Engineer: What surface of the target does the binder cover?

Analyst: A hydrophobic patch with charged edges on MazG, a nucleotide pyrophosphohydrolase from Actinomycetes, formed by its last helix and nearby strands and loops. All structures and outcomes here are computed predictions, not measurements.

Engineer: The target is: MAKPSVSIIGSFRKHYAEILSAVKEFEAVGMIVNSPAVSRIVNPGEEYVRFESDPPHSLDHHIQSITLEKILASDFVYVVAPGGYVGRTTCYELGRVHERGVSVYFSEPVRDLPIEILPGAVLQPAVLASMMLRLYGA

The starting binder, a 68-residue minibinder, is: MSSEEERRLKAALLQLRVGFVWIVDKARAAGASPEEVAELVDGQGRYYRERYGVPPEEAADFRRRVLQ

Backbone model:
């Protein structure tokens, strides 16, 4: 069975280092990360983060649409939520992910979401990556 | 089966497989016997069958691997 694909979401402004670390953990076990493309941020401090790999001159909402389609195409979504923080954009993405029926895992417990978070859905990136390797790696 | 039903089954099966590993790791760390571990895994399988319609045969290979 092919290894599942993943998208990592969260606040790039607040938790860029944690998001980057999660990407590296999943890639280290051979998983495809559909989003984000790990590259240098070209508009630091803006509401909508742009990466070096994004199409130049695209409007921010077009980039958000492209990003969302990558997220929704993933086999599961991983939410980086230090301190249980989920920002406005991540909340919207979670609503779309939940409606699509895509599995979601979290780095930490998150309160006040209108979705059920099962106890086994809160896992550190290295732990989840190791579990995925055991299940899909031969 | 529709592509939506297929996607939802795939997602539920992924969750179940991850859940098997989590249960096995936790139970073994707590000193559970192989029989107790198998019972916990089978309980999780029954839950996903009832809750999400995951057929037991879809998980059988993963069940065998995690219980080794």
């Amino acid at each position: 069975m092919a290894k599942p694909s993943v998208s990592i979401i969260g606040s790039f402004r607040k938790h860029y280092a944690e998001i980057l670390s999660a990407v590296k953990e999943f890639e280290a076990v051979g998983m495809i990360v559909n989003s984000p493309a790990v590259s240098r941020i070209v508009n630091p401090g803006e509401e909508y983060v742009r990466f070096e790999s994004d199409p130049p001159h695209s409007l921010d909402h077009h980039i958000q649409s492209i990003t969302l389609e990558k997220i929704l195409a993933s086999d599961f979504v991983y939410v980086v939520a230090p301190g249980g923080y989920v920002g406005r954009t991540t909340c919207y993405e979670l609503g779309r992910v939940h409606e699509r029926g895509v599995s979601v895992y979290f780095s930490e417990p998150v309160r006040d979401l209108p979705i059920e978070i099962l106890p086994g859905a809160v896992l550190q990136p290295a732990v989840l990556a190791s579990m995925m390797l055991r299940l899909y790696g031969a | 089966m529709s592509s939506e039903e297929e996607r939802r089954l795939k997602a539920a099966l992924l969750q179940l497989r991850v859940g098997f590993v989590w249960i096995v790791d936790k139970a073994r760390a707590a000193g559970a016997s192989p029989e107790e571990v198998a019972e916990l895994v089978d309980g999780q399988g029954r839950y996903y069958r009832e809750r999400y319609g995951v057929p037991p045969e879809e998980a059988a290979d993963f069940r065998r691997r995690v219980l080794q």

How do they meet?

Analyst: Mostly through the binder's first helix. Its L14, V18, V21 and W22 cover the patch, which includes the target's F76, Y105, M131 and M132. Binder K10 and D25 form salt bridges with target D75 and R134. Each variant is made from the best design so far, the incumbent, and compared with it.

Engineer: Tell me if R8Y with V18I compromises predicted binding.

Analyst: Yes, it does, and the model cannot place the variant reliably. Binder R8 hydrogen-bonds to the target's E99 backbone, and V18 nestles against Y105, L128 and M132. Either swap could be responsible.

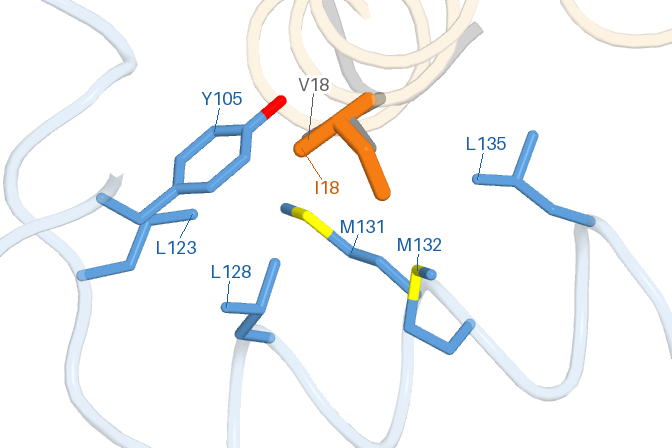
V18I near target Y105, L128 and M132, with the old side chain gray, the new one orange and target residues blue. Each close-up shows one of several predicted models, with close polar atoms joined by dashes; the text goes by what most predictions agree on, which may be fewer bonds.

Engineer: If you tried Q15M with D25Y, what would you anticipate?

Analyst: A predicted decline, with no dependable pose. Methionine cannot keep Q15's hydrogen bond to target S103, and tyrosine lacks the charge that pairs D25 with R134.

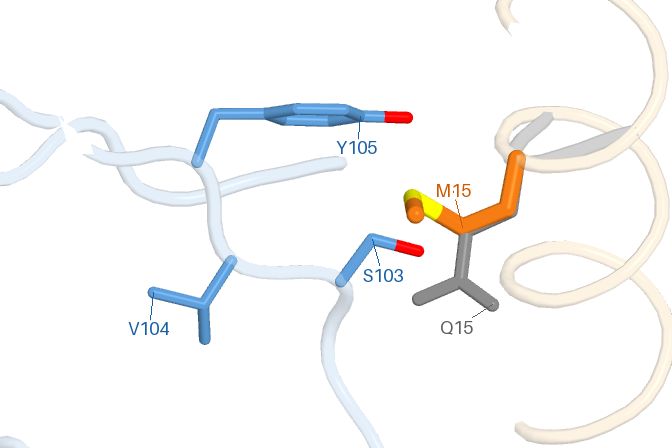
Q15M, overlaid on the earlier pose, near target S103, V104 and Y105.

Engineer: Does R8L with R17Y strengthen or weaken the modelled complex?

Analyst: It weakens it and leaves the placement uncertain. Leucine has no side-chain donor for the target's E99 backbone, while tyrosine replaces an arginine that lies against L135 and hydrogen-bonds to Y136.

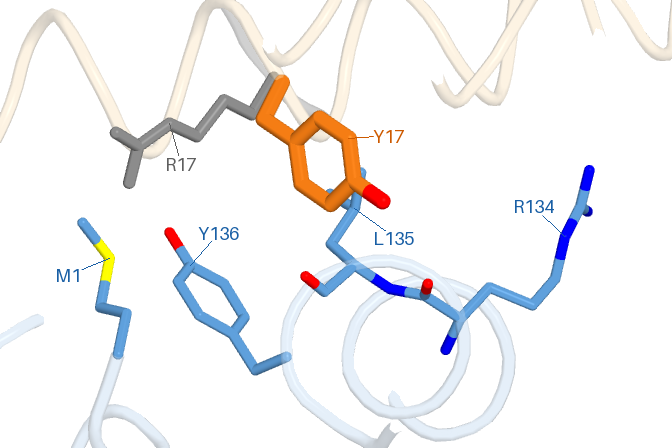
R17Y, superposed on the earlier pose, near target R134, L135 and Y136.

Engineer: Tell me plainly whether R7E with V18L helps or harms.

Analyst: It harms predicted binding. Binder R7 rests against target R100, so reversing its charge looks attractive, while leucine reshapes the hydrophobic contact at 18. With no trustworthy pose, I cannot separate their effects.

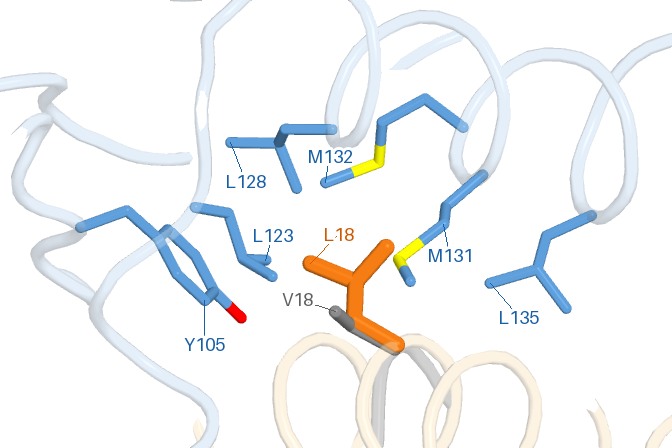
V18L, overlaid on the earlier pose, near target Y105, L128 and M132.

Engineer: What would you expect from R8P with R17Y?

Analyst: Expect weaker binding, and again no settled pose. Proline gives up the hydrogen bond to target E99 and may distort the first helix. The tyrosine at 17 remains a suspect too.

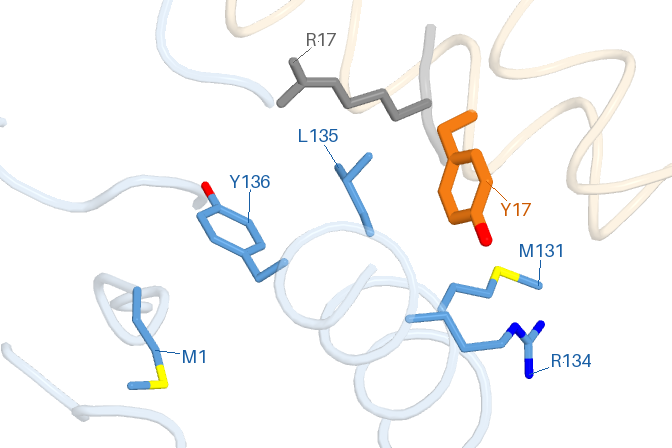
R17Y near target M131, R134, L135 and Y136.

Engineer: Tell me if R17F with R49H compromises predicted binding.

Analyst: It doesn't; it strengthens it, and this becomes the incumbent. F17 gives up the hydrogen bond to target Y136 but spreads across M131, R134 and L135, although binder D25 loses its salt bridge. Position 49, in the second helix, makes no lasting contact either way, so the ring's hydrophobic coverage is the likelier cause.

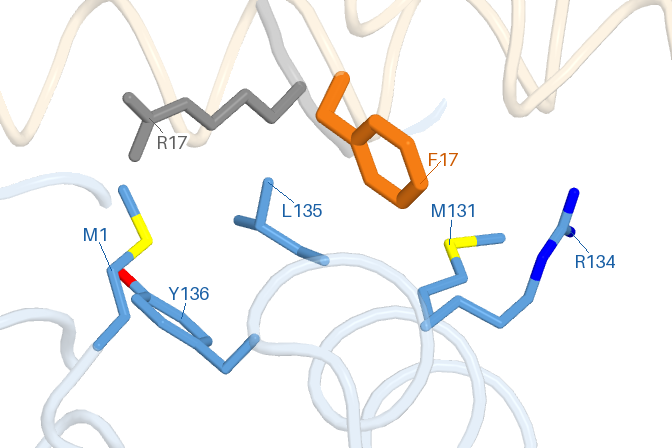
R17F near target M131, R134 and L135.

Engineer: What would you anticipate from R7E with V21L?

Analyst: A steep predicted decline, with no reliable placement. In the incumbent, R7 hydrogen-bonds to the target's R100 backbone, which a charged glutamate side chain cannot do. The other swap enlarges the residue touching M131.

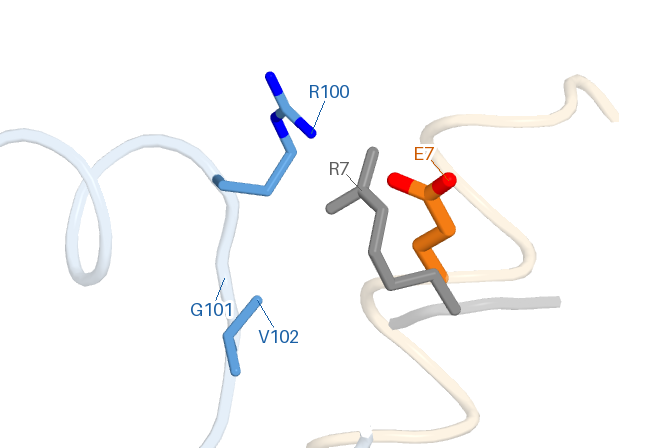
R7E near target R100, G101 and V102.

Engineer: Does L14H with V21A strengthen or weaken the modelled complex?

Analyst: It weakens it greatly, and the pose becomes uncertain. Histidine replaces a leucine tucked against target F76, M132 and Y136, while alanine offers M131 less surface. Both plausibly erode the hydrophobic contact.

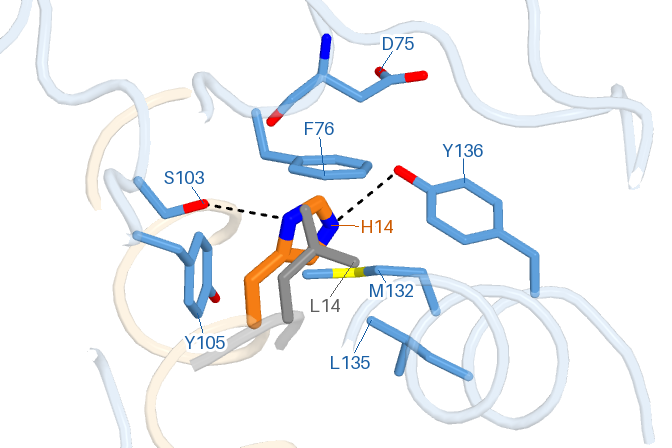
L14H near target F76, M132 and Y136.

Engineer: Does E4D with V21L help or harm?

Analyst: It helps predicted binding, and both swaps carry forward. L21 keeps valine's contact with target M131, and binder L14 now reaches Y105. Position 4 has no steady partner before or after. Since leucine is acceptable here, R7E probably explains the earlier loss with V21L.

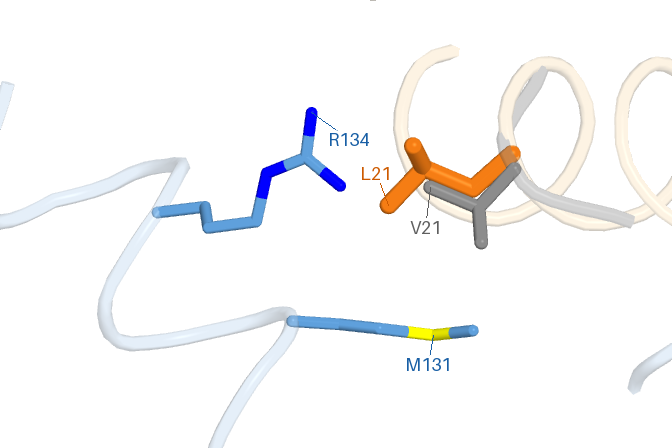
V21L near target M131 and R134.

Engineer: What would you expect from A11G with Y48H?

Analyst: Expect stronger binding, making this the incumbent. A11's backbone hydrogen bond to target S103 goes, as does Q15's, and glycine only grazes G101 and S103. But H48 rests on L118, which tyrosine just brushed, and binder V18 gains G120 and M132. Glycine may let the helix settle closer, though neither swap is isolated.

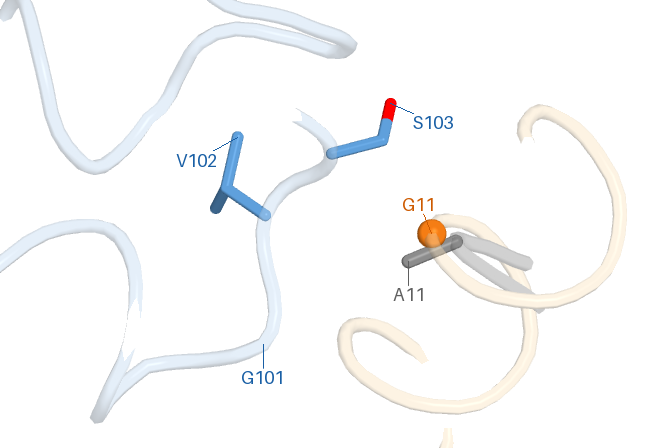
A11G near target G101, V102 and S103.

Engineer: Tell me if L21Y with R51P compromises predicted binding.

Analyst: Yes, severely, and no convincing pose emerges. Tyrosine may be too bulky where L21 meets target M131 and R134. R51 hardly reaches E116, but proline could disrupt the binder's second helix.

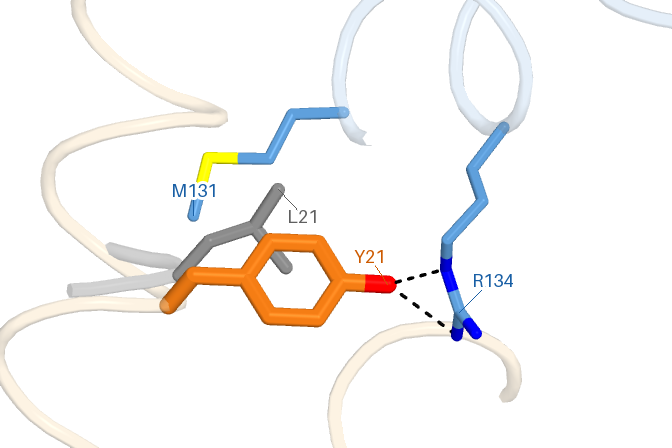
L21Y near target M131 and R134.

Engineer: What would you anticipate from R7E with F17D?

Analyst: A large predicted decline. E7 loses arginine's contacts with target R100 and V102 and forms no steady salt bridge. D17 keeps L135 and hydrogen-bonds to Y136 but leaves R134. Binder D25 pairs with R134 again, while Q15 slips off S103 and L118. The new polar bonds apparently cannot repay the lost packing.

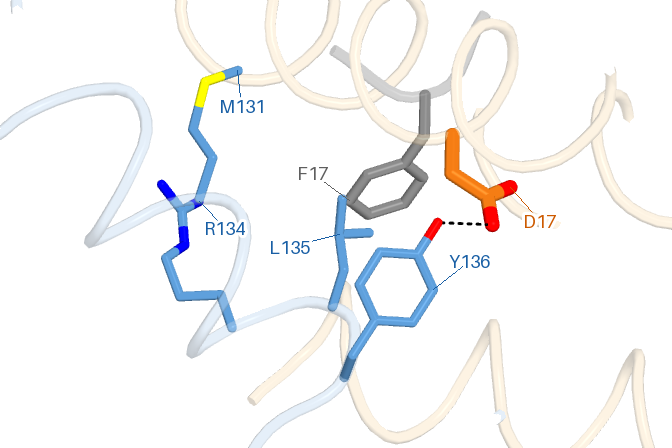
F17D near target R134, L135 and Y136.

Engineer: Does R8Y with G19Y strengthen or weaken the modelled complex?

Analyst: It weakens it sharply. Y8 touches target G101 but forfeits the salt bridge and backbone hydrogen bond with E99. Y19 covers L118, P119 and G120, where glycine only skimmed P119, yet binder Q15, V18 and L21 all shed contacts. The added bulk may shift the helix.

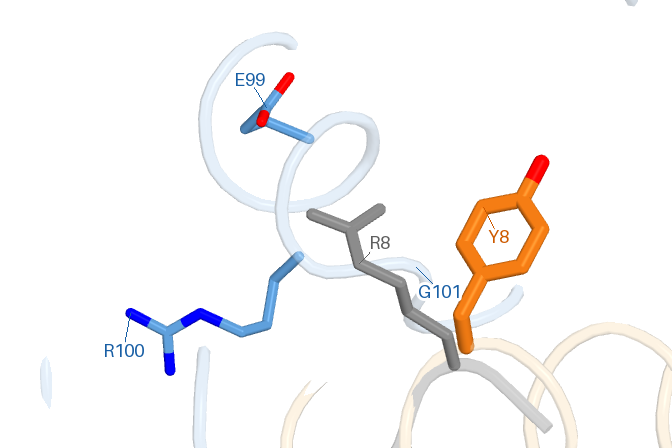
R8Y near target E99, R100 and G101.

Engineer: Tell me plainly whether L14E helps or harms.

Analyst: It helps predicted binding and becomes the incumbent. Glutamate gives up target F76 and brings a like charge near D75, but it still lies against M132 and L135 and adds hydrogen bonds to S103 and Y136. Binder R65 also gains a backbone hydrogen bond to R134. The swap acts alone, and I infer that reaching those hydroxyls outweighs the repulsion.

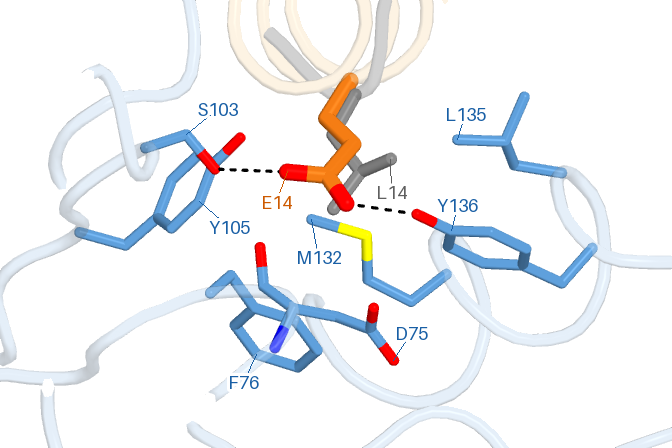
L14E near target D75, S103, M132 and Y136.

Engineer: What would you expect from E14L with F17R?

Analyst: Expect weaker binding. L14 recovers target F76 but cannot hydrogen-bond to S103 or Y136. R17 keeps L135 and loses R134. Binder D25 regains its salt bridge, but V18 leaves G120 and M131. That fits the earlier gains at 14 and 17.

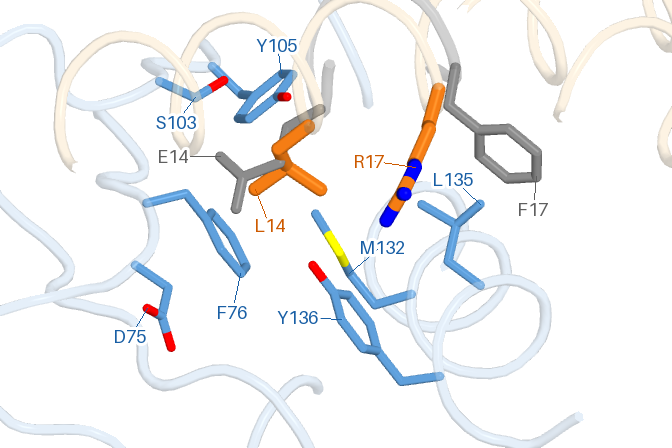
E14L and F17R, with target F76, S103, L135 and Y136 drawn.

Engineer: Tell me if Q15W with R65F compromises predicted binding.

Analyst: Yes, badly, and the model finds no secure placement. Tryptophan adds bulk where Q15 meets target S103 and L118. In the third helix, phenylalanine removes the side chain that can hydrogen-bond to the backbone of R134 and L135.

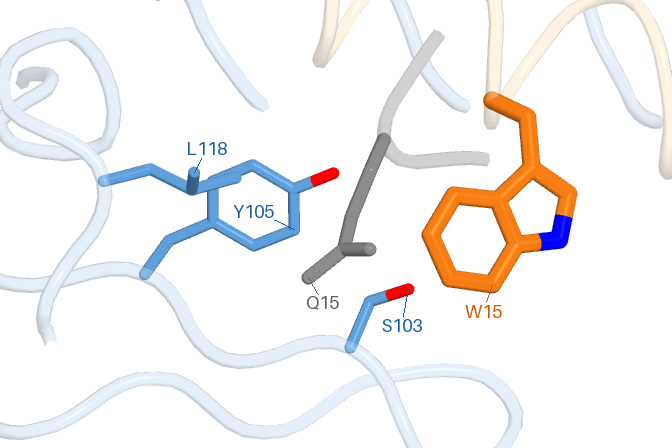
Q15W near target S103, Y105 and L118.

Engineer: What would you anticipate from K10E with G11N?

Analyst: A major predicted decline. E10 loses lysine's salt bridge to target D75, which would now repel it. N11 hydrogen-bonds to the G101 backbone, but binder E14 trades Y136 for Y105, and R8 loses its salt bridge with E99. Charge reversal and crowding may both contribute.

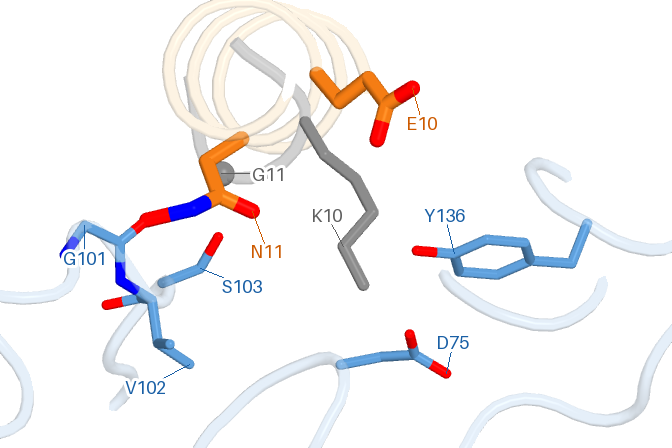
G11N and K10E near target D75, G101 and S103.

Engineer: Does G11V with E14D strengthen or weaken the modelled complex?

Analyst: It weakens it considerably. V11 presses against target G101, V102 and S103, where glycine left room. D14 retains only L135, probably being too short to reach the S103 and Y136 hydroxyls. Binder K10's salt bridge disappears as well.

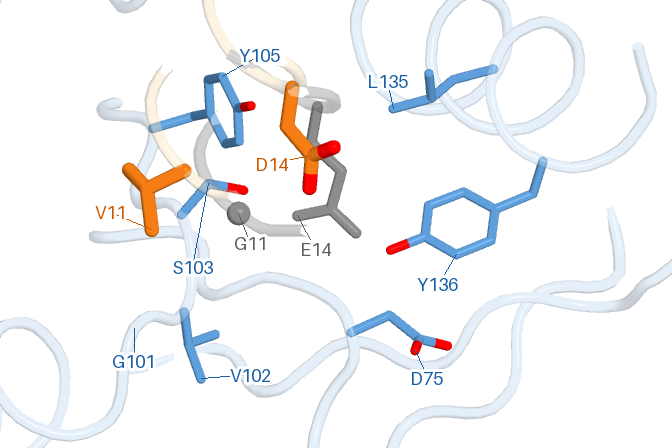
E14D and G11V near target G101, S103, L135 and Y136.

Engineer: Does Q15W by itself help or harm?

Analyst: It harms predicted binding greatly. Tryptophan keeps target S103 and L118 and adds Y105, but binder V18 loses G120, L128 and M132. The ring seems to lever the helix away from the patch, and could account for the earlier loss without R65F.

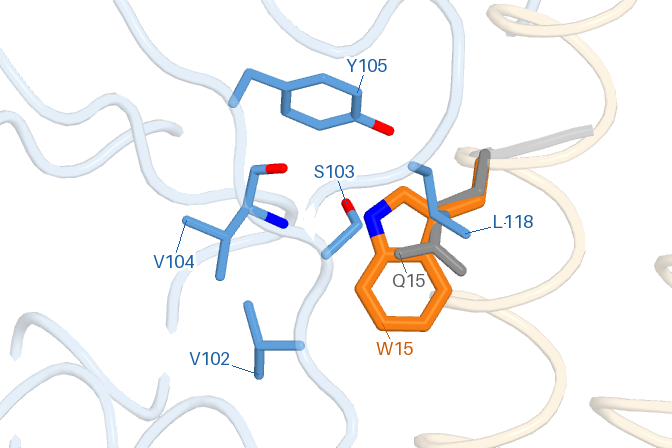
Q15W near target S103, V104, Y105 and L118.

Engineer: Which design is best overall?

Analyst: The one carrying E4D, A11G, L14E, R17F, V21L, Y48H and R49H. It ranks far above the start, with a confidently predicted interface.

Its sequence is: MSSDEERRLKGALEQLFVGFLWIVDKARAAGASPEEVAELVDGQGRYHHERYGVPPEEAADFRRRVLQ

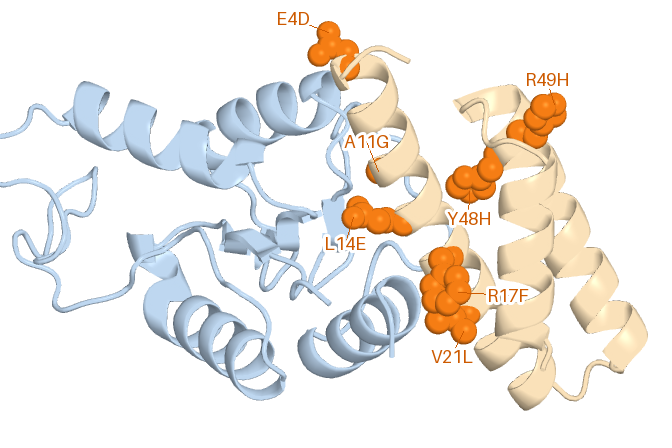
The whole final complex, with the target pale blue, the binder pale orange and the changed side chains as orange spheres.

Engineer: So what does this target want from a binder?

Analyst: The predictions favor a closely seated first helix with a hydrophobic middle. Binder V18 sits among target Y105, L128, M131 and M132, F17 and L21 cover the target's last helix, and W22 meets P119 and G120. Position 14 favors glutamate, long enough to reach S103 and Y136, while glycine at 11 and glutamine at 15 seem to leave the helix room.

At the edges, they favor positive side chains: binder R8 for target E99, K10 for D75, and R7 despite the neighboring R100. From the other helices, binder Y47, R51 and Y52 engage target E116, while F62 and R65 hold L135.

They disfavor tryptophan at 15 most clearly. Paired swaps also caution against acids at 7, 10 or 17, aspartate at 14, extra bulk at 11 or 19, and proline in the helices. New contacts appear to be worth little when they unseat existing ones.